# Side-chain requirements of a minibinder against a phage VRR-NUC domain-containing protein

The surface covered by the binder was built around two loops of the target, one presenting an arginine and a phenylalanine, the other a lysine, a histidine and a threonine. Beside them lay a partly hydrophobic patch formed mainly by strand residues. The target was a VRR-NUC domain-containing protein from an uncultured Caudovirales phage, and the binder was a helical miniprotein of 89 residues.

Target sequence: MKELTASQITAQAIKILESRFCFVWRQNNLAVRGRTFTGLKGVPDIIGYQKHTGVSVYCEVKTKTDKVSQYQIDFMNKAKTSGCHCLIATDVDGEVTLKEWPNY

Starting binder sequence: GEAERRSIAKVSRILWSISMRHPGVDYTKISELLDEVGAQKSPLAGDLFAKLAASAELKSYMKNGDDKGIRKFLIKALEEVLAEVKAAN

This is the structural model for those sequences.
């Protein structure tokens, strides 16, 4: 398997985060035909908290073709400044890699 | 109380930092053991922080990228403290 889908990356990142002292879940914001999206823009794909400290955890999932939007940058930079754990999950040679949210 | 919560939070912060720098280690058992130590709500949980913060052995494994050594050390430290906490209850 050479490339993981966004859903596969998400599932594996959740398992990694759960093994690393976190309680996290998949954040679902689905646009429905005929309805206006009213949710906050830029919220990452995986959200939760670090156990025992209560620090919020935000992890964005990106495939090789995905681009980082300004909405995502604005959300994650504010969260990082506030002391949250802000991460990005990517596929590196068929394995999920978690890294700290880079400074954009 | 507050002192024991602070001790477990300090340990969780150290373990988080280790996990971000040494992602090749499997933290599943380590996380389970930390949860068990925290559930005891014992003031002896502070001994775990001291073991991790002061360990030259752990620092050596981390410097050398010895993932097996890191995992073995962390599990042993957690199991030792958990046993001490359970014996005190």
């Amino acid at each position: 398997m050479k490339e993981l889908t966004a859903s596969q990356i998400t599932a594996q990142a959740i398992k990694i985060l759960e093994s690393r002292f976190c309680f996290v879940w998949r954040q679902n914001n689905l646009a429905v035909r005929g309805r206006t999206f009213t949710g906050l823009k830029g919220v990452p794909d995986i959200i939760g908290y670090q156990k025992h400290t209560g620090v919020s955890v935000y992890c964005e999932v990106k495939t090789k073709t995905d681009k980082v939007s300004q909405y995502q940058i604005d959300f994650m930079n504010k969260a990082k400044t506030s002391g949250c754990h802000c991460l990005i999950a990517t596929d590196v040679d068929g394995e999920v890699t978690l890294k700290e949210w880079p400074n954009y | 109380g507050e002192a024991e919560r602070r001790s477990i939070a300090k340990v969780s912060r150290i373990l988080w930092s280790i996990s971000m720098r040494h992602p090749g280690v499997d933290y599943t058992k380590i996380s389970e053991l930390l949860d068990e130590v925290g559930a005891q709500k014992s003031p002896l949980a502070g001994d775990l922080f001291a073991k991790l913060a002061a360990s030259a052995e752990l620092k050596s494994y981390m410097k050398n990228g010895d993932d097996k050594g890191i995992r073995k050390f962390l599990i042993k430290a957690l199991e030792e403290v958990l046993a001490e906490v359970k014996a005190a209850n």

The binder's first helix ran from target H52 and T53, across the strand patch around C22, H85 and L87, to R20. Its second helix lay against target R20, F21, K51 and H52. Each round introduced one mutation into the working design, the best sequence up to that point, and compared the two. All structures and effects described here were predicted computationally and, although plausible, were not verified by experiment.

## The strand patch and the K51–T53 loop

In the first round, the binder mutation W16H was predicted to be severely damaging. The tryptophan, in helix 1, had rested against target L17, C22, H85 and L87 and formed a hydrogen bond with H85. With histidine, the binder could not be placed reliably on the target. The smaller, more polar ring probably could not cover this patch as the indole had.

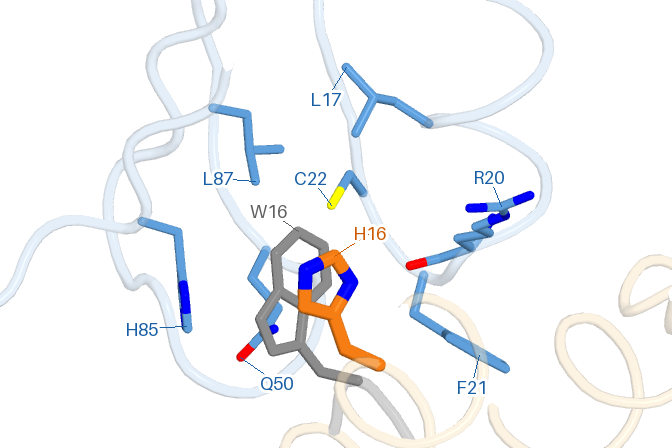
W16H, with the old side chain in gray, the new one in orange, and target residues including L17, C22, H85 and L87 in blue. Each close-up shows one of several predicted models, with close polar atoms joined by dashes; the text counts only contacts that most of the models share.

D35Y, in helix 2, was expected to reduce affinity sharply. The aspartate had formed a salt bridge with target K51 and a hydrogen bond with H52, whereas tyrosine only grazed H52. Binder L34 gained contact with target F21, but binder S12 lost its backbone hydrogen bond to target Q50, and W16 lost target L17. A bulky neutral ring appeared to be a poor substitute for a carboxylate beside this basic loop.

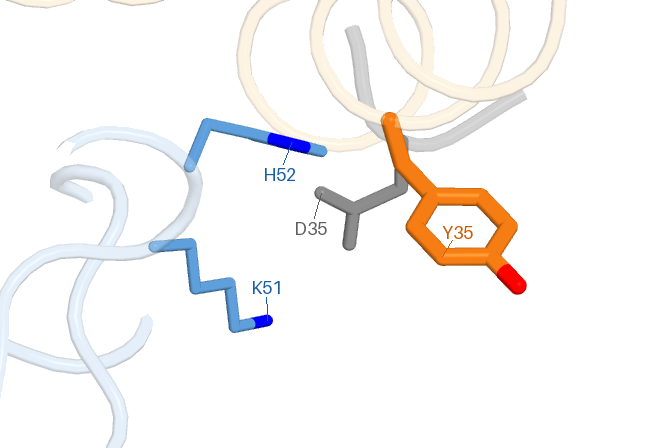
D35Y beside target K51 and H52.

A reduction in affinity was also expected for M20V, near the end of helix 1. Methionine had reached target L87 and K99, while valine met E100 instead. The short, branched side chain presumably lacked the reach to maintain hydrophobic contact with L87.

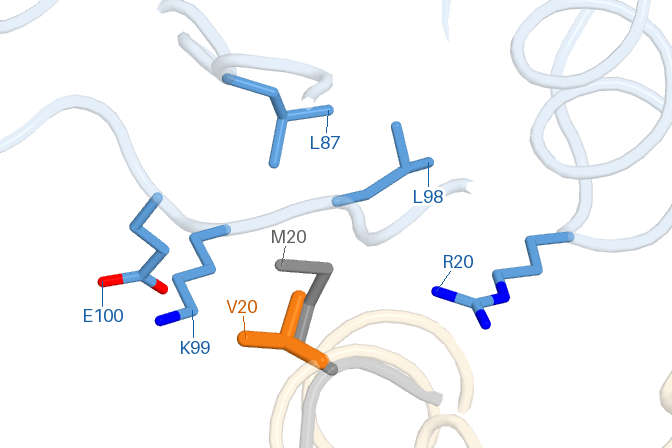
M20V with target R20, L87, L98, K99 and E100.

The next round brought A9S, which was predicted to be tolerated without benefit. Alanine and serine both lay against target T53 from helix 1, and the added hydroxyl found no new partner. Alanine was retained.

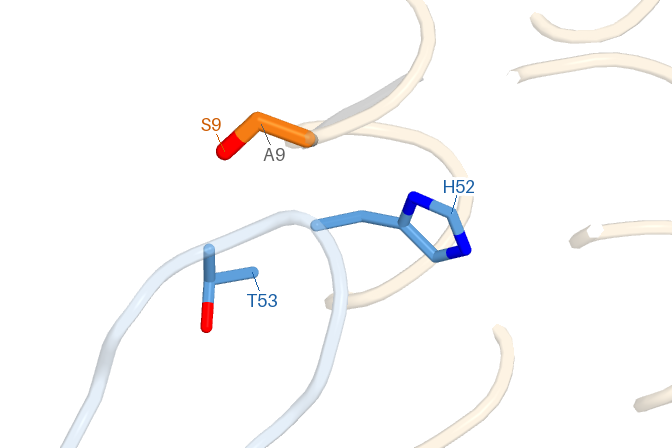
A9S next to target H52 and T53.

W16M was predicted to be damaging, though less so than histidine at the same position. Methionine kept contact with target C22 and H85 and added Q50, while binder L34 gained target F21. However, the contacts with target L17 and L87 and the hydrogen bond to H85 disappeared. A flexible hydrophobic chain seemed to replace only part of what the broad indole supplied, and the starting sequence remained the working design.

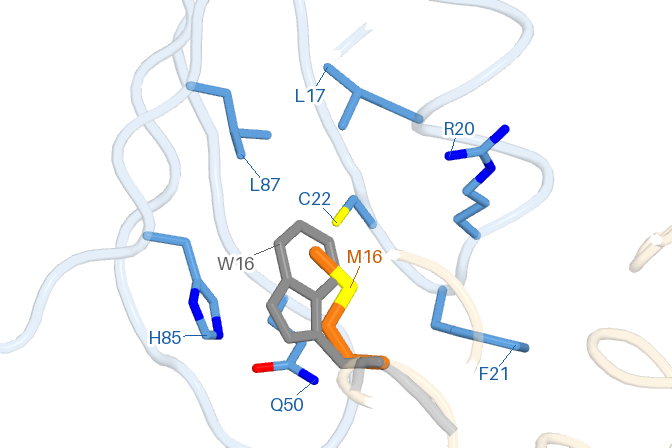
W16M among target L17, C22, Q50, H85 and L87.

## The supporting helices and the face around F21 and H52

L44K, in helix 3, was predicted to be advantageous and entered the working design. Neither leucine nor lysine made a lasting contact with the target. Elsewhere, binder W16 gained contact with target Q50 and binder L34 with target F21, while binder S19 lost its backbone hydrogen bond to target R20. These shifts did not clearly explain the gain, which may have been an indirect effect on the binder's fold or surface.

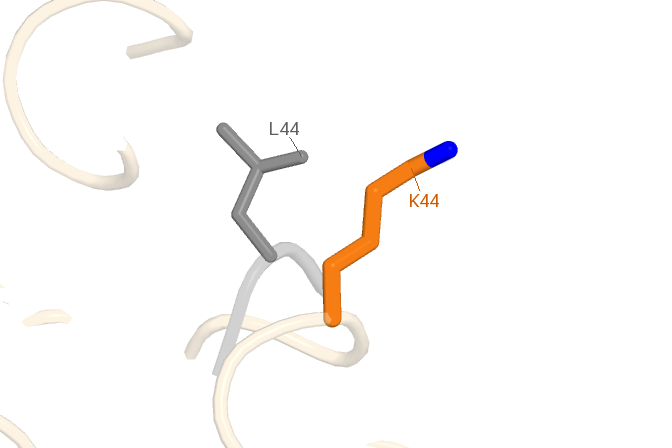
L44K, with the old binder superimposed on the new pose and no target residue near enough to be drawn.

In helix 2, S31N was expected to enhance affinity. Serine had contacted only target F21. Asparagine preserved that contact, reached target S19, and formed hydrogen bonds with target K51 and the backbone of E18. An amide can both donate and accept hydrogen bonds, which probably suited it to bridging the end of the target helix and the neighbouring loop. The mutation was carried forward alongside L44K.

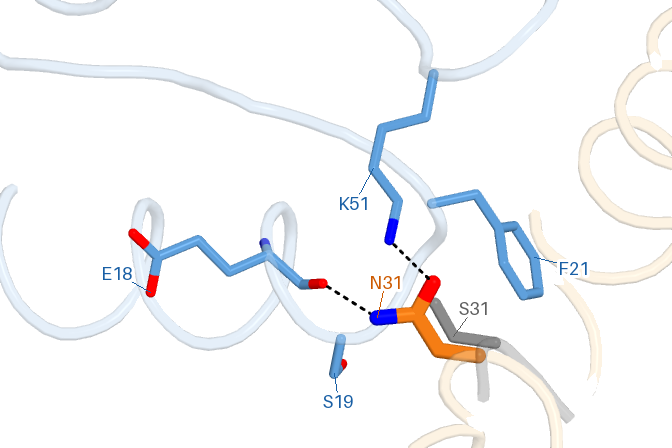
S31N with target E18, S19, F21 and K51.

Further along the same helix, G38Q was predicted to be strongly damaging. Glycine had only skimmed target H52, whereas glutamine lay against it and formed a hydrogen bond, and binder S19 recovered its backbone bond to target R20. At the same time, binder S12 lost its side-chain hydrogen bonds to target Q50 and the K51 backbone, and binder W16 parted from Q50. The added bulk may have shifted the target loop against helix 1, so that a local gain cost more elsewhere.

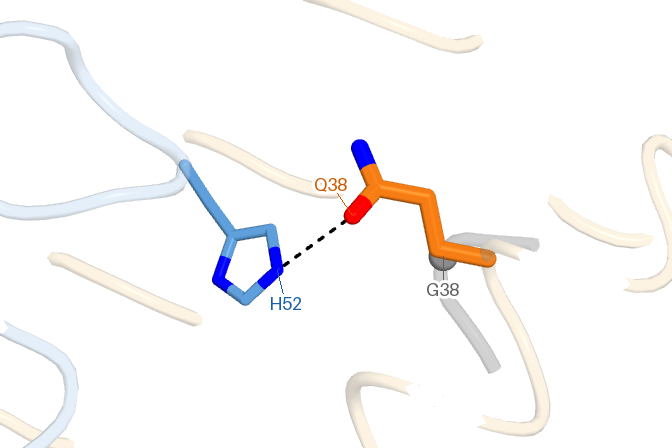
G38Q beside target H52.

A large loss of affinity was expected from L15P. Leucine had pressed against target F21 from helix 1, but proline made no persistent target contact. Binder S12 also lost a hydrogen bond to target Q50, and binder L34 lost target H52. Besides removing a hydrophobic partner for the phenyl ring, proline probably distorted the helix, since it cannot donate a backbone hydrogen bond.

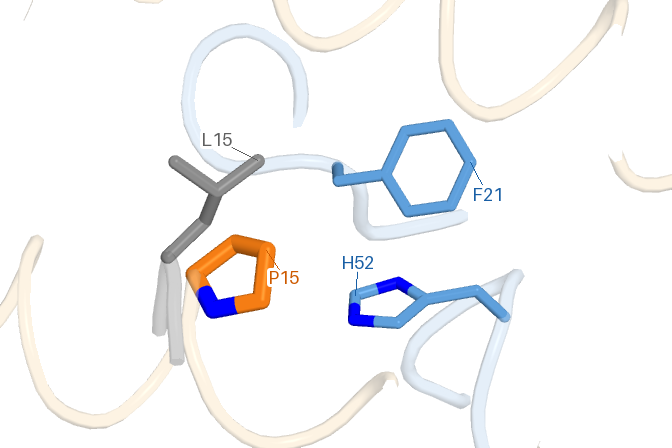
L15P with target F21 and H52.

A56P, in helix 4, was predicted to be tolerated but offered no advantage and was not kept. Neither residue engaged the target consistently. Proline often destabilizes helices, so this neutral result should not be taken as evidence that the fold would be equally stable.

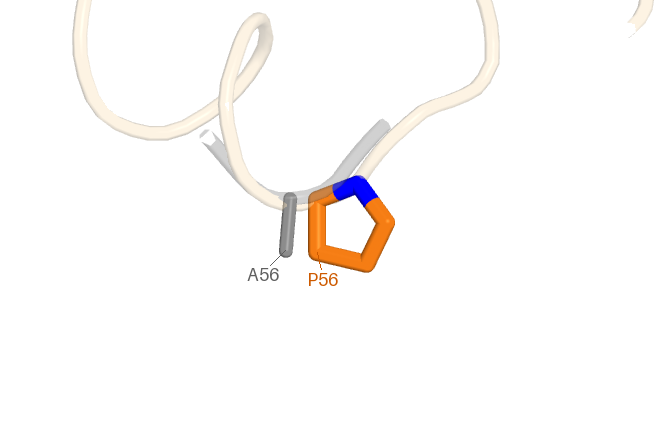
A56P, with no target residue close enough to be shown.

Affinity was expected to stay about the same with I30V. Valine maintained the contact that isoleucine had made with target F21 from helix 2, suggesting that a slightly smaller hydrophobic residue sufficed. The working design kept isoleucine.

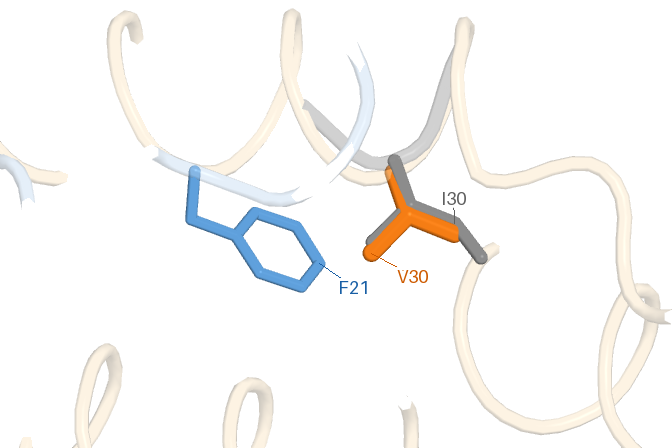
I30V against target F21.

## The rim of the interface and the outer surface

Near the start of helix 1, R5H was predicted to be neutral. Arginine had made only glancing contact with target H52, and histidine brushed both H52 and T53. Neither seemed to contribute much, and the mutation was set aside.

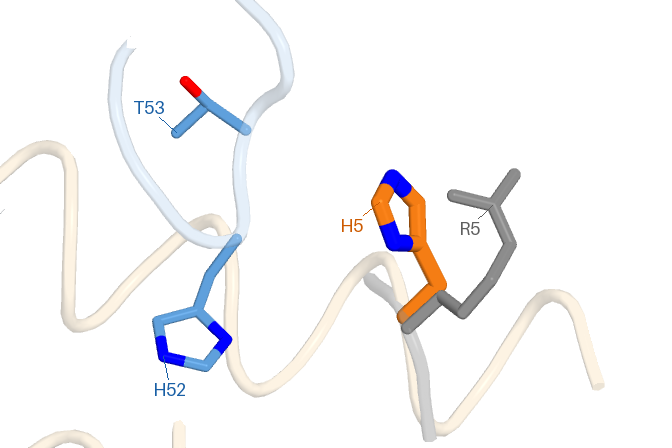
R5H near target H52 and T53.

At the same position, R5W was likewise predicted to be tolerated without gain. Tryptophan replaced the marginal contact of arginine with a hydrogen bond to the backbone of target H52. At the rim, where water competes for polar groups, such a bond may be worth little. Arginine stayed in place.

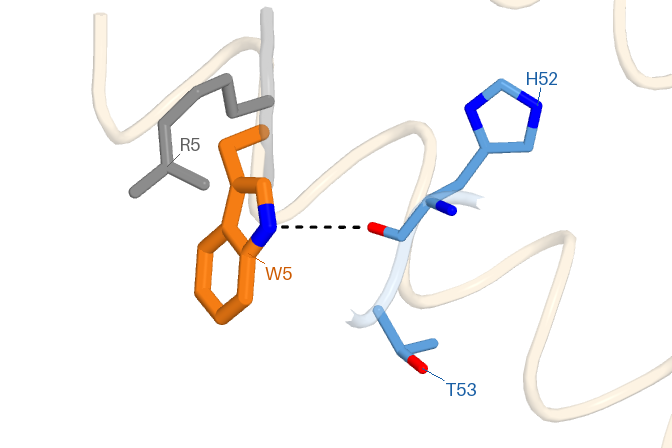
R5W alongside target H52 and T53.

The charge reversal E57K was expected to leave affinity essentially unchanged and was not adopted. Neither side chain at this helix 4 position held a contact with the target, which probably explained the indifference to charge.

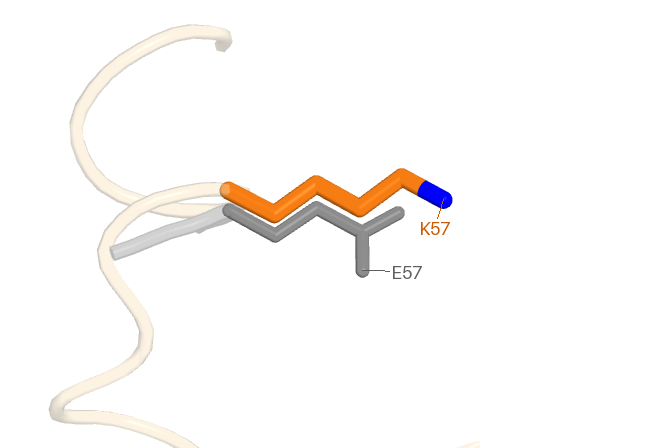
E57K, with no target residue within drawing range.

T28K, in helix 2, was also predicted to make little difference. Threonine and lysine each made only faint contact with target S19, and the added charge found no partner on the target. The working design continued with L44K and S31N alone.

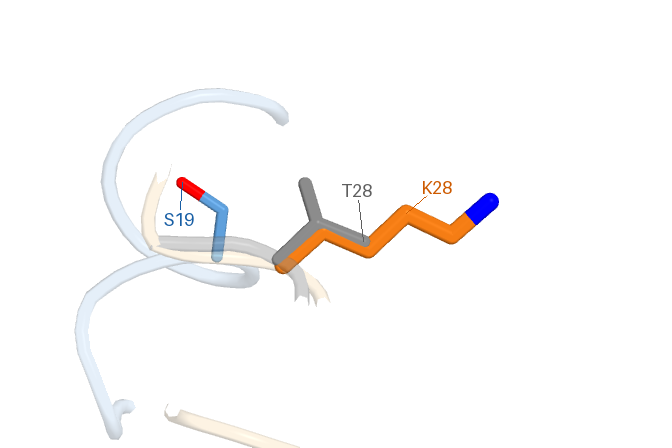
T28K near target S19.

## The central contacts with the two target loops

S12I, in helix 1, was expected to reduce affinity. Serine had formed hydrogen bonds to target Q50 through its backbone and hydroxyl, and had also bonded to the backbone of target K51. Isoleucine merely leaned on Q50. Binder A9 lost target T53 and binder W16 lost target Q50, although binder S19 regained its backbone bond to target R20. The site appeared to suit a small polar residue able to approach the target backbone closely.

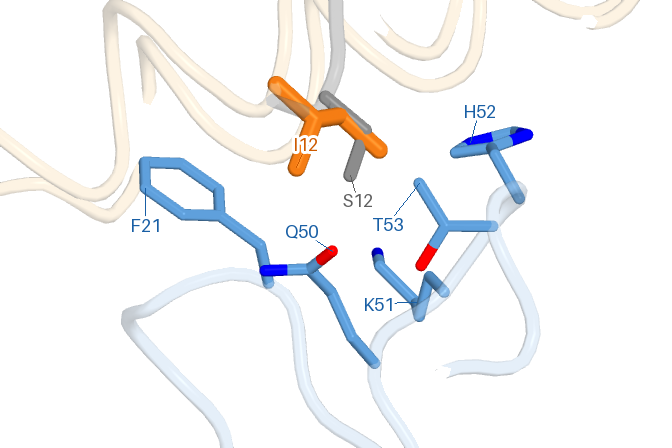
S12I with target F21, Q50, K51, H52 and T53.

The following round introduced N31K, which was predicted to be highly damaging. Lysine still lay against target S19 and F21 but lacked the hydrogen bonds to target K51 and the E18 backbone, and binder Y27 lost contact with target R20. A lysine side chain cannot accept a hydrogen bond from target K51 and may have repelled it. Together with S31N, this suggested that the position rewarded the amide's bonding more than added length.

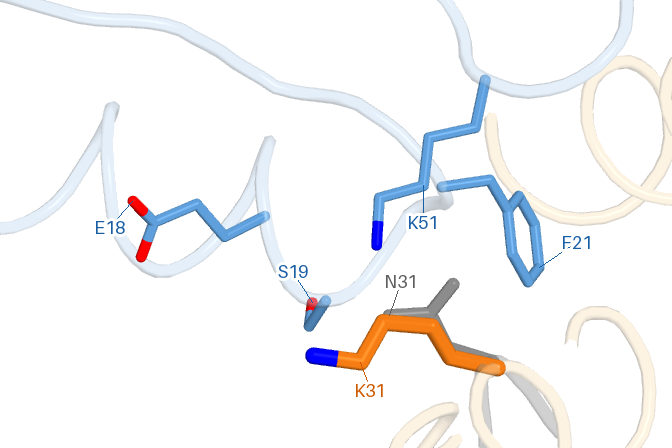
N31K among target E18, S19, F21 and K51.

For L15K, affinity was expected to fall steeply. Leucine had supplied a nonpolar contact with target F21, and with lysine no dependable arrangement of the complex emerged. Because lysine is generally comfortable in helices, this result and L15P together pointed to a need for a hydrophobic side chain that reaches F21, beyond an intact helix.

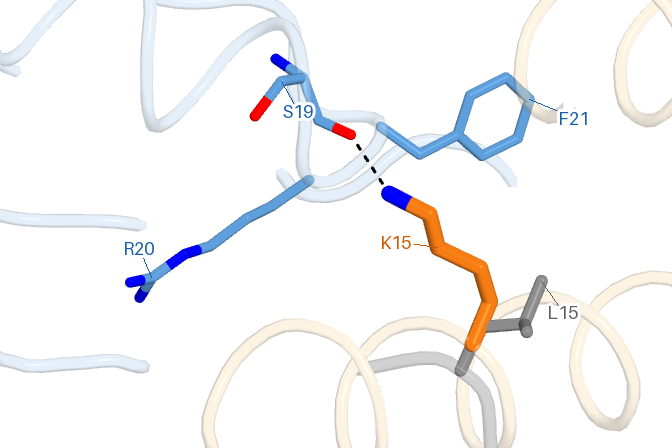
L15K with target S19, R20 and F21.

The binder mutation S19Y, in helix 1, was predicted to be tolerated, with no net gain. Like serine, tyrosine rested on target R20. Binder S12 and M20 gained contacts with target H52 and E100, respectively, and binder N31 formed a hydrogen bond to the target F21 backbone. These additions may have been offset by the loss of hydrogen bonds from the binder P23 backbone to target R20 and from binder D35 to target H52. Serine was retained.

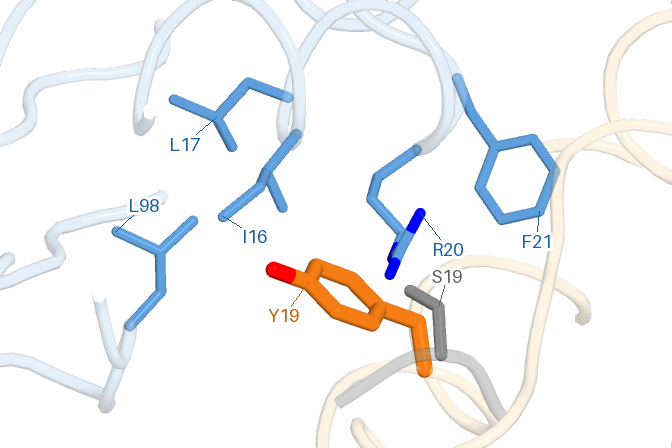
S19Y with target I16, L17, R20, F21 and L98.

## The interface as a whole

The best design combined L44K and S31N and was expected to have higher affinity than the starting binder. Its interface was modelled with confidence.

Final binder sequence: GEAERRSIAKVSRILWSISMRHPGVDYTKINELLDEVGAQKSPKAGDLFAKLAASAELKSYMKNGDDKGIRKFLIKALEEVLAEVKAAN

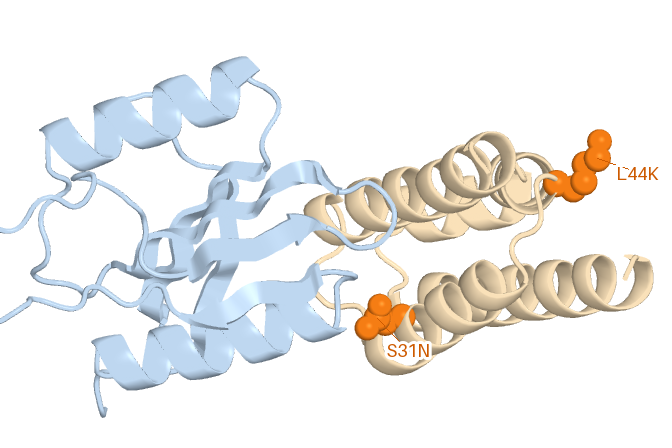
The final complex, with the target in pale blue, the binder in pale orange, and the side chains introduced by L44K and S31N as orange spheres.

The predictions favored a binder that covered two nonpolar features of this target. On the strand patch of C22, H85 and L87, they preferred a large aromatic residue capable of hydrogen bonding at binder position 16, where tryptophan outperformed methionine and especially histidine. A long hydrophobic chain was preferred at position 20. Target F21 called for a hydrophobic residue such as leucine at binder position 15, accompanied by binder Y27, I30 and L34, with valine also acceptable at position 30.

Around these features, the predictions favored short polar side chains matched to their partners. These were serine at binder position 12 for target Q50 and the K51 backbone, asparagine at 31 for target K51 and the E18 backbone, and aspartate at 35 for target K51 and H52. Lysine was preferred to leucine at binder position 44 for reasons that remained unclear, while positions 5, 9, 19, 28, 56 and 57 accepted the substitutions tried without benefit. The changes to avoid, according to the predictions, were smaller residues at 16 and 20, proline or lysine at 15, a positive charge at 31, and added bulk at 12, 35 or 38, where the binder met the target's Q50–H52 segment.